Scientist: The target is a glycosyltransferase from Lactobacillaceae: MRILHLAEYASGGIATYLRNTIQYQLDNENIDEIVLLTSKNKSEEFNFKSNKFKGAVYSYIRGLSGVLKILKLRKVVDDYNPDVVHIHSTFAGLIRISYLLKNPKYKVVYCAHGWSFIQQNKPQFKKYIYSLVERLLTIKTDLIVNISKNEQNIAEYYKIPKEKMKIIYNSIPDDREKLSVNTLGRLTQEKKIIETYYS

The starting minibinder is: SKELLEKFRSELWEFYLEQFEKFVKIYEKYQRAVEENGGESEEDRREFMREMREQFREFRREFRERVRDYLIKAARQ

A model of the two together, with the target as the first chain:
Amino acid sequence: MRILHLAEYASGGIATYLRNTIQYQLDNENIDEIVLLTSKNKSEEFNFKSNKFKGAVYSYIRGLSGVLKILKLRKVVDDYNPDVVHIHSTFAGLIRISYLLKNPKYKVVYCAHGWSFIQQNKPQFKKYIYSLVERLLTIKTDLIVNISKNEQNIAEYYKIPKEKMKIIYNSIPDDREKLSVNTLGRLTQEKKIIETYYS
Amino acid sequence: SKELLEKFRSELWEFYLEQFEKFVKIYEKYQRAVEENGGESEEDRREFMREMREQFREFRREFRERVRDYLIKAARQ
């Protein structure tokens, strides 16, 4: 199985999620290759002890030209010919606009890492518009991963289709609580979702 | 046929991408002018709006042609 991860600014919590998720996937014998595409600007470096992993960057600045860059990455993703594309965060998620017009030949997984309609000091009508856009983008999204129950609950409130959503918790306990029951439960849940989605 | 529709949708995507790039270039030209002048000017704003209106008319004309050509081909099946 070949997986492509697409992110924008891969830093902080997103970078932690990517390291944990990609390491878990690389340890699975059913995974042949993983590629991670990140913005050169404001992304952390990603290194894994595996010859199955390839990292690549794209030139990117937020704005209209950045949106254009994301949409143009559709060709890069298609040319890689993955089995699954896992898209991370709102701006990288705009690549899904292209799927509404030109069907993807791969499965599409999306993780918002904080939904756009959650943000903050925006007028309620803008949050509503963002939720309409996100709902439209789910038409060609096969699986949506929320990293907490709170994200799941808010997405349901804004009418994101819950039949497409699954919760996979982002955190792995630190080394002080090695392989606790909760840690094994989270790892087992991630494995089950991967196996179910790809069966 | 589904093949004709899928080909049309793929060509339409490429067309949208090309058109969006043209709009981005007009916007970036305006942003550079604002930066060079140290602020917005009425002259630069009018030129930006004129270029945007012209590009939007071109977009609509080409879009209509593509839709018309598709509908003609679909009617011949």

Colleague: All structures and outcomes here are computed predictions, not measurements.

Scientist: The binder's Trp13 rests against the target's Leu71, Ser98, Leu101 and Lys102, and its Tyr27 against target Leu64. Will the target be bound less tightly after W13E/Y27D?

Colleague: Yes, far less tightly, the prediction says, with no reliable placement of the binder. Both swaps put a charge where a ring covered leucine, which probably costs hydrophobic contact. The starting sequence remains the working design.

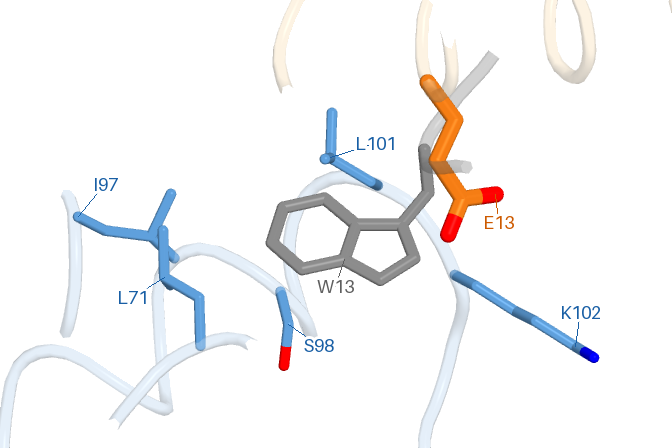
W13E beside target Leu71, Ser98, Leu101 and Lys102, with the old side chain gray, the new one orange and target residues blue. Each close-up shows one of several predicted models, with close polar atoms joined by dashes; a bond that most other predictions lack is treated as absent in the text.

Scientist: Binder Leu12 touches target Leu101, Glu14 grazes target Lys102, and Val24 meets target Leu64, Ser65 and Leu68. Is L12Y/E14F/V24L expected to increase affinity?

Colleague: No; a large decrease is expected, and the new contacts are uncertain. Larger side chains at 12 and 24 may crowd the interface, though no swap is isolated.

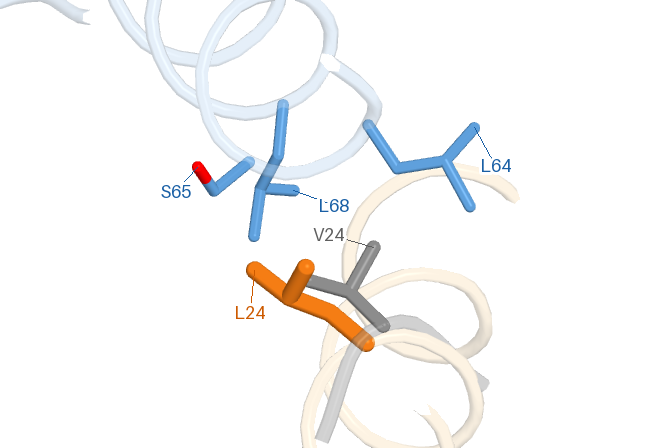
V24L, overlaid on the earlier pose, with target Leu64, Ser65 and Leu68.

Scientist: Binder Arg9 hydrogen-bonds to the backbone of target Leu100 and Leu101, and shares Leu101 with binder Trp13. What does R9I/W13Y do to binding strength?

Colleague: Predicted strength falls sharply, and no dependable complex emerges. Isoleucine's side chain cannot make those hydrogen bonds, and tyrosine covers less surface than tryptophan, so either could contribute.

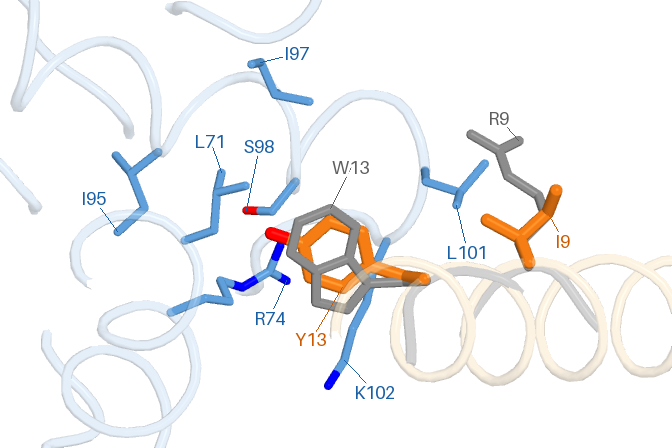
R9I/W13Y on the earlier pose, near target Leu71, Ser98, Leu101 and Lys102.

Scientist: R9V/L17I/Y27S replaces that arginine, along with binder Leu17, which touches target Leu71 and Lys72, and the tyrosine over target Leu64. Will the hold on the target loosen?

Colleague: Yes, the modelled hold is far looser and the pose unclear. Lost hydrogen bonds and a lost ring may matter, and the beta-branched valine and isoleucine suit a helix less well.

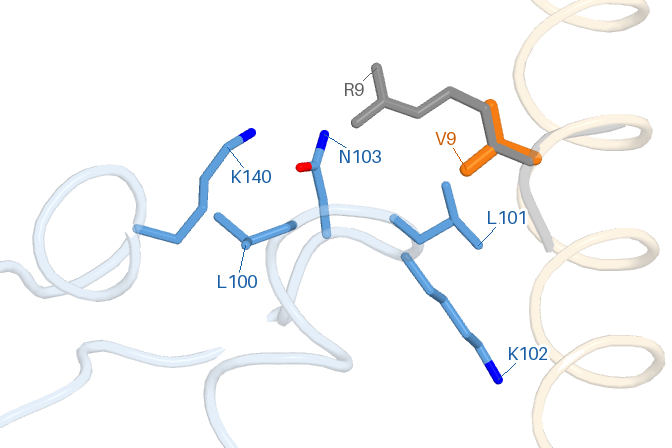
R9V on the earlier pose, near target Leu100, Leu101, Asn103 and Lys140.

Scientist: Binder Glu21 lies against target Leu68 and forms a salt bridge with target Lys72. Should R9F/E21Q/Y27A, which also changes the same arginine and tyrosine, raise affinity?

Colleague: No; a steep drop is expected, without a trustworthy pose. Glutamine lacks the bridging charge, phenylalanine the hydrogen-bond donors and alanine the reach, so several losses may add up.

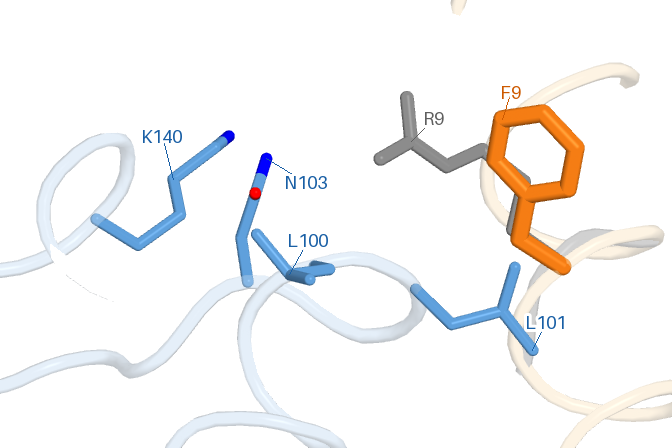
R9F on the earlier pose, with target Leu100, Leu101, Asn103 and Lys140.

Scientist: Binder Leu12 meets target Leu101, while Leu17 meets target Leu71 and Lys72. How does L12M/L17M affect binding strength?

Colleague: Computed strength decreases greatly, and the methionines' contacts are unresolved. Methionine is hydrophobic but more flexible, so leucine's shape may matter at one or both positions.

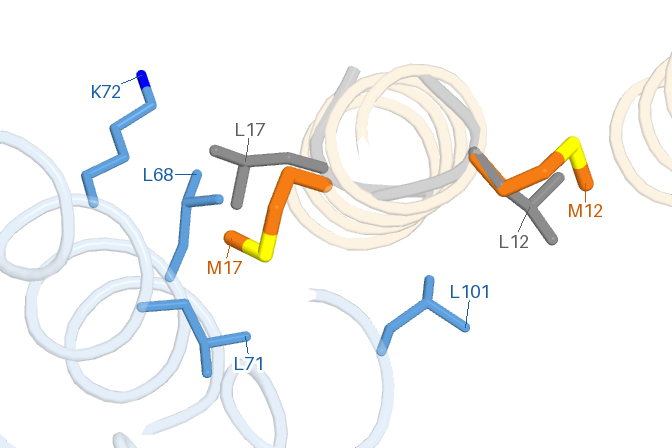
L12M/L17M on the earlier pose, with target Leu68, Leu71, Lys72 and Leu101.

Scientist: Binder Ser10 and Glu14 only brush target Lys102, and Leu12 contacts target Leu101. Will binding be weaker after S10V/L12F/E14P?

Colleague: Yes, it is predicted to be much weaker, with no settled arrangement. Proline lacks the backbone hydrogen a helix relies on and may distort the binding helix, although the other swaps could also hurt.

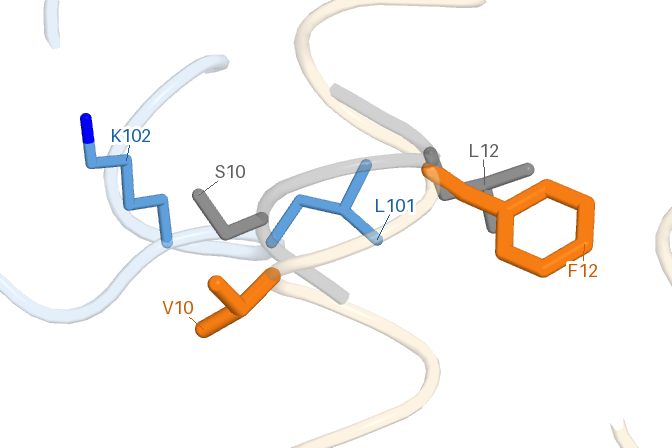
S10V/L12F on the earlier pose, beside target Leu101 and Lys102.

Scientist: Binder Glu6 and Glu14 make only glancing contact with target Asn103 and Lys102, respectively. Is E6A/E14I expected to increase affinity?

Colleague: No; a large decrease is expected, and the candidate cannot be placed reliably. Such faint contacts don't explain that. Losing negative charge near a lysine-rich target loop is one possibility.

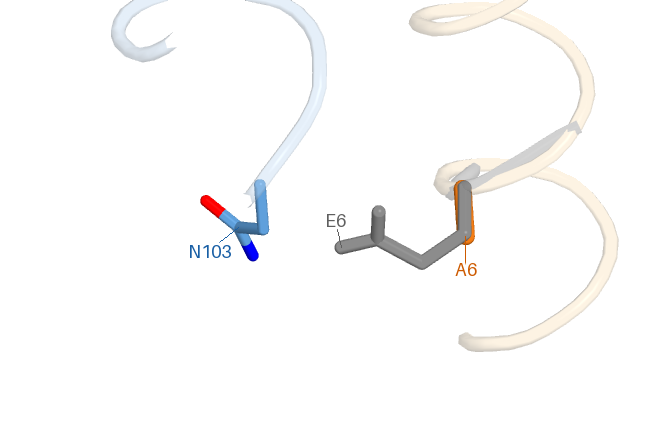
E6A on the earlier pose, beside target Asn103.

Scientist: Binder Glu21 pairs with target Lys72, and Glu28 hydrogen-bonds to target Ser65. What is the impact of E21A/E28P?

Colleague: Modelled binding strength drops steeply, leaving the geometry in doubt. Neither replacement can make those polar contacts, and proline may also disturb the helix.

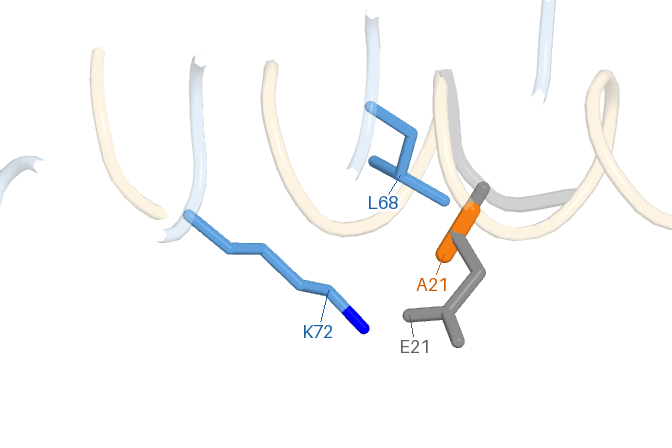
E21A on the earlier pose, with target Leu68 and Lys72.

Scientist: W13Y/E28N changes the binder's ring against target Leu71 and Leu101, and its partner for target Ser65. Will the target be bound less tightly?

Colleague: Yes, less tightly in the prediction, though the loss is milder than for earlier candidates. The pose is again uncertain. A smaller ring and a shorter polar side chain may reach their partners less well.

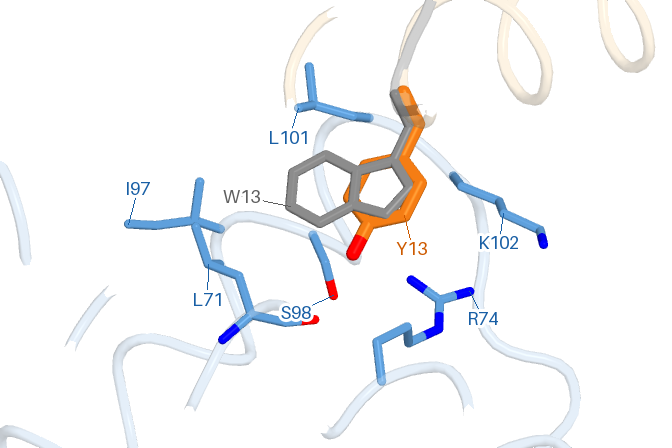
W13Y among target Leu71, Arg74, Ile97, Ser98, Leu101 and Lys102.

Scientist: Lys7 in the binder's first helix and Tyr70 in its second have no consistent contact with the target. Is K7L/Y70W expected to increase affinity?

Colleague: Yes, a large increase is expected, and this becomes the working design. Neither new residue steadily touches the target, so their contacts don't explain the gain. They might stabilize the binder's fold, but neither can be credited alone.

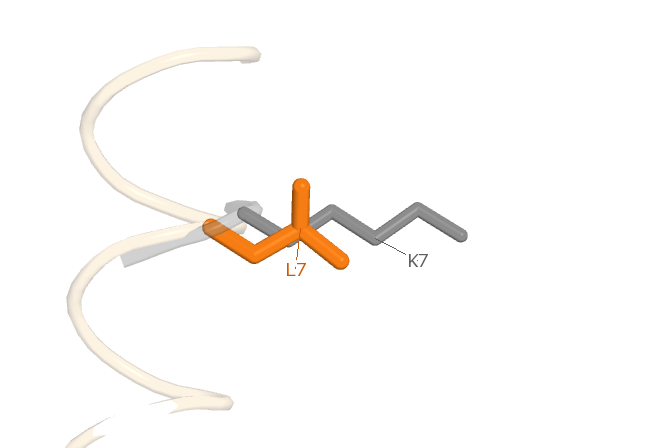
K7L, with no target residue close enough to be drawn.

Scientist: In this working design, Arg9 and Trp13 still meet target Leu101, while Phe20 covers target Val67, Leu68 and Leu71. How does R9G/W13E/F20V affect binding strength?

Colleague: Predicted strength decreases greatly, with no convincing complex. Removing two large rings and arginine's hydrogen bonds probably strips out the center of the interface.

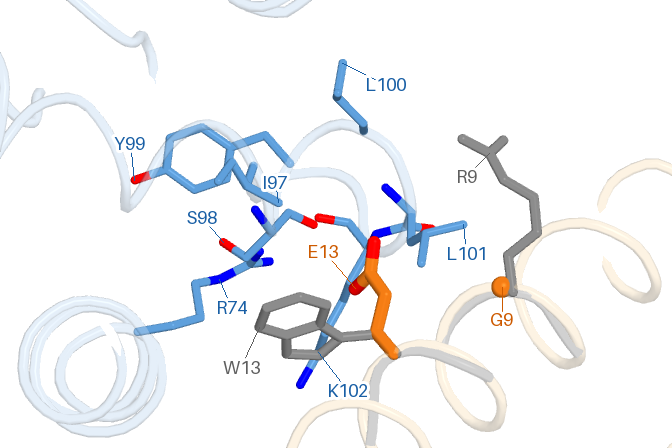
R9G/W13E on the earlier pose, near target Ser98, Leu100, Leu101 and Lys102.

Scientist: Binder Tyr16 leans on target Leu101, one helical turn from the binder's Phe20 on its hydrophobic patch. Will Y16F/F20I loosen binding?

Colleague: Yes, computed binding is far looser, and the new contacts cannot be assigned. Isoleucine may fail to cover what the flat ring did, though tyrosine's hydroxyl disappears at the same time.

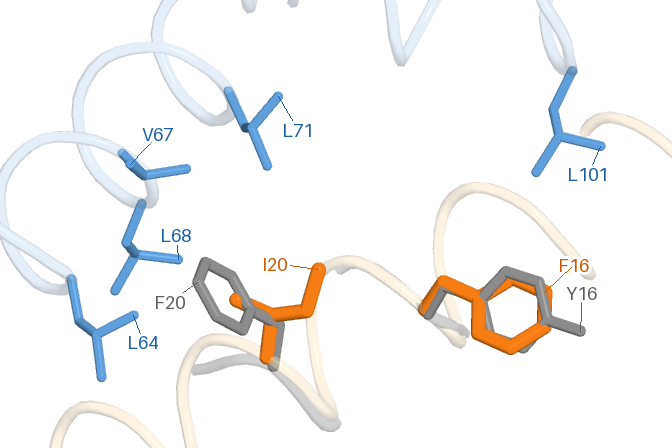
Y16F/F20I on the earlier pose, with target Leu64, Val67, Leu68, Leu71 and Leu101.

Scientist: Binder Phe20 and Val24 share target Leu68, Val24 also touches target Leu64, and Glu28 bonds to target Ser65. Should F20M/V24N/E28S raise affinity?

Colleague: No; a large fall is expected, with no clear binding mode. Asparagine brings a polar group among leucines, methionine lacks the ring, and serine may be too short for the hydrogen bond.

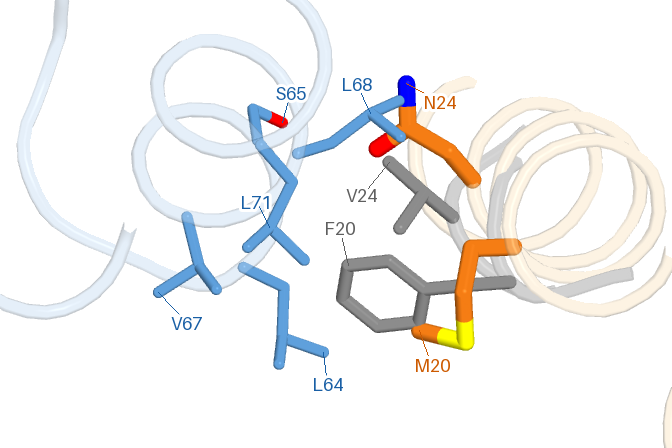
F20M/V24N on the earlier pose, with target Leu64, Ser65, Val67, Leu68 and Leu71.

Scientist: Binder Ser10 now sits against target Lys102, while Glu21 and Glu28 engage target Lys72 and Ser65. What does S10K/E21F/E28D do to binding strength?

Colleague: Modelled strength falls far below the working design's, and the placement is unreliable. Plausible causes are repulsion between lysines, the missing salt bridge and aspartate's shorter reach.

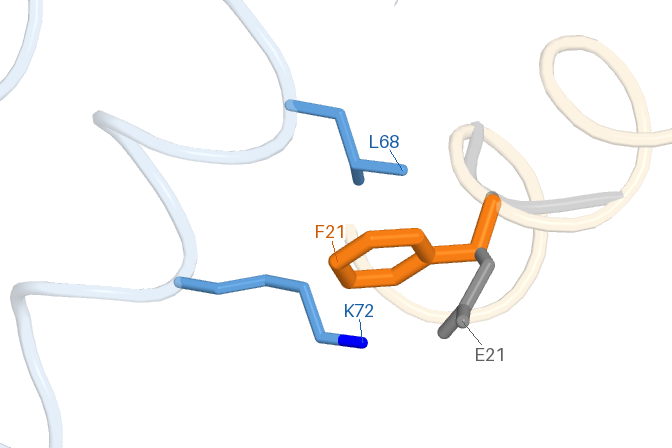
E21F on the earlier pose, beside target Leu68 and Lys72.

Scientist: Binder Tyr16 contacts target Leu101, whereas Phe23 and Glu42 of the binder have no lasting target contact. Will the target be bound less tightly after Y16F/F23Q/E42P?

Colleague: No, more tightly, by prediction, so these swaps join the working design. Binder Phe16 only grazes target Leu101, binder Leu12 loses its contact there, and Gln23 and Pro42 make no steady target contact, so the cause is unclear. Proline near the start of the second helix might steady the fold. Since Y16F is tolerated here, F20I looks the likelier cause of the Y16F/F20I loss.

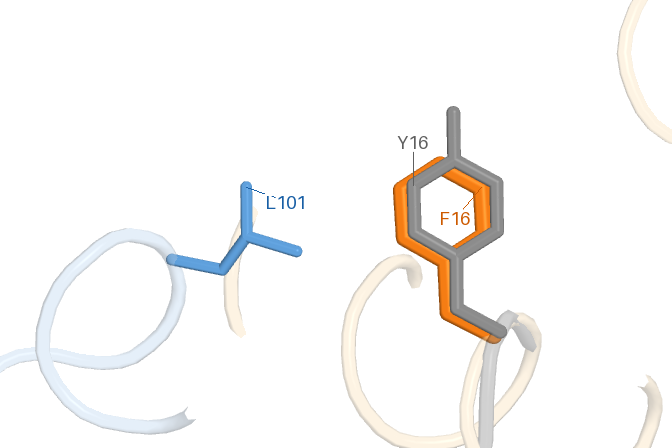
Y16F beside target Leu101.

Scientist: Which design is best overall?

Colleague: The one carrying K7L/Y16F/F23Q/E42P/Y70W, predicted to bind far better than the start: SKELLELFRSELWEFFLEQFEKQVKIYEKYQRAVEENGGESPEDRREFMREMREQFREFRREFRERVRDWLIKAARQ

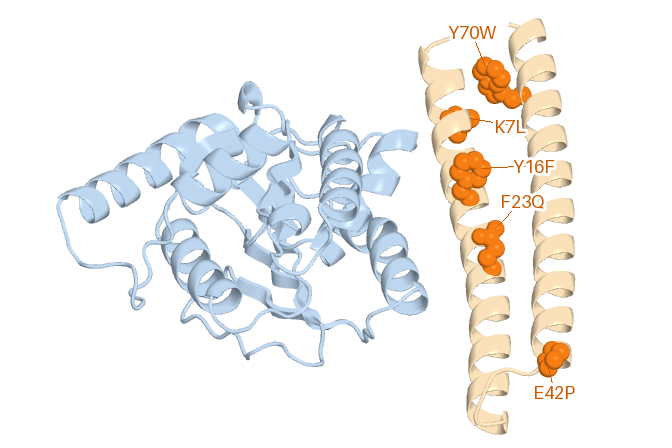
The final complex, with the target pale blue, the binder pale orange and side chains that differ from the start as orange spheres.

Scientist: What does this target want from a binder?

Colleague: The predictions favor a helix that lays hydrophobic side chains along the target's leucine-rich surface. In the confidently modelled final complex, the binder's large Trp13 ring spans target Leu71 and Leu101, Leu17 meets target Leu71 and Lys72, and Phe20 covers target Leu64, Val67, Leu68 and Leu71. The binder's compact Val24 and aromatic Tyr27 both reach target Leu64.

They also favor keeping long polar side chains around that strip: binder Arg9 for the backbone of target Leu100 and Leu101 and for target Asn103, despite the target's nearby Lys140; Glu21 for target Lys72; and Glu28 for target Ser65. The binder's small Ser10 rests against target Lys102.

They disfavor candidates that shrink the central rings, put polar groups against the leucines, remove those polar partners or place proline in the binding helix, although every swap comes in combination. Both predicted gains keep these interface residues and mostly change positions without steady target contact.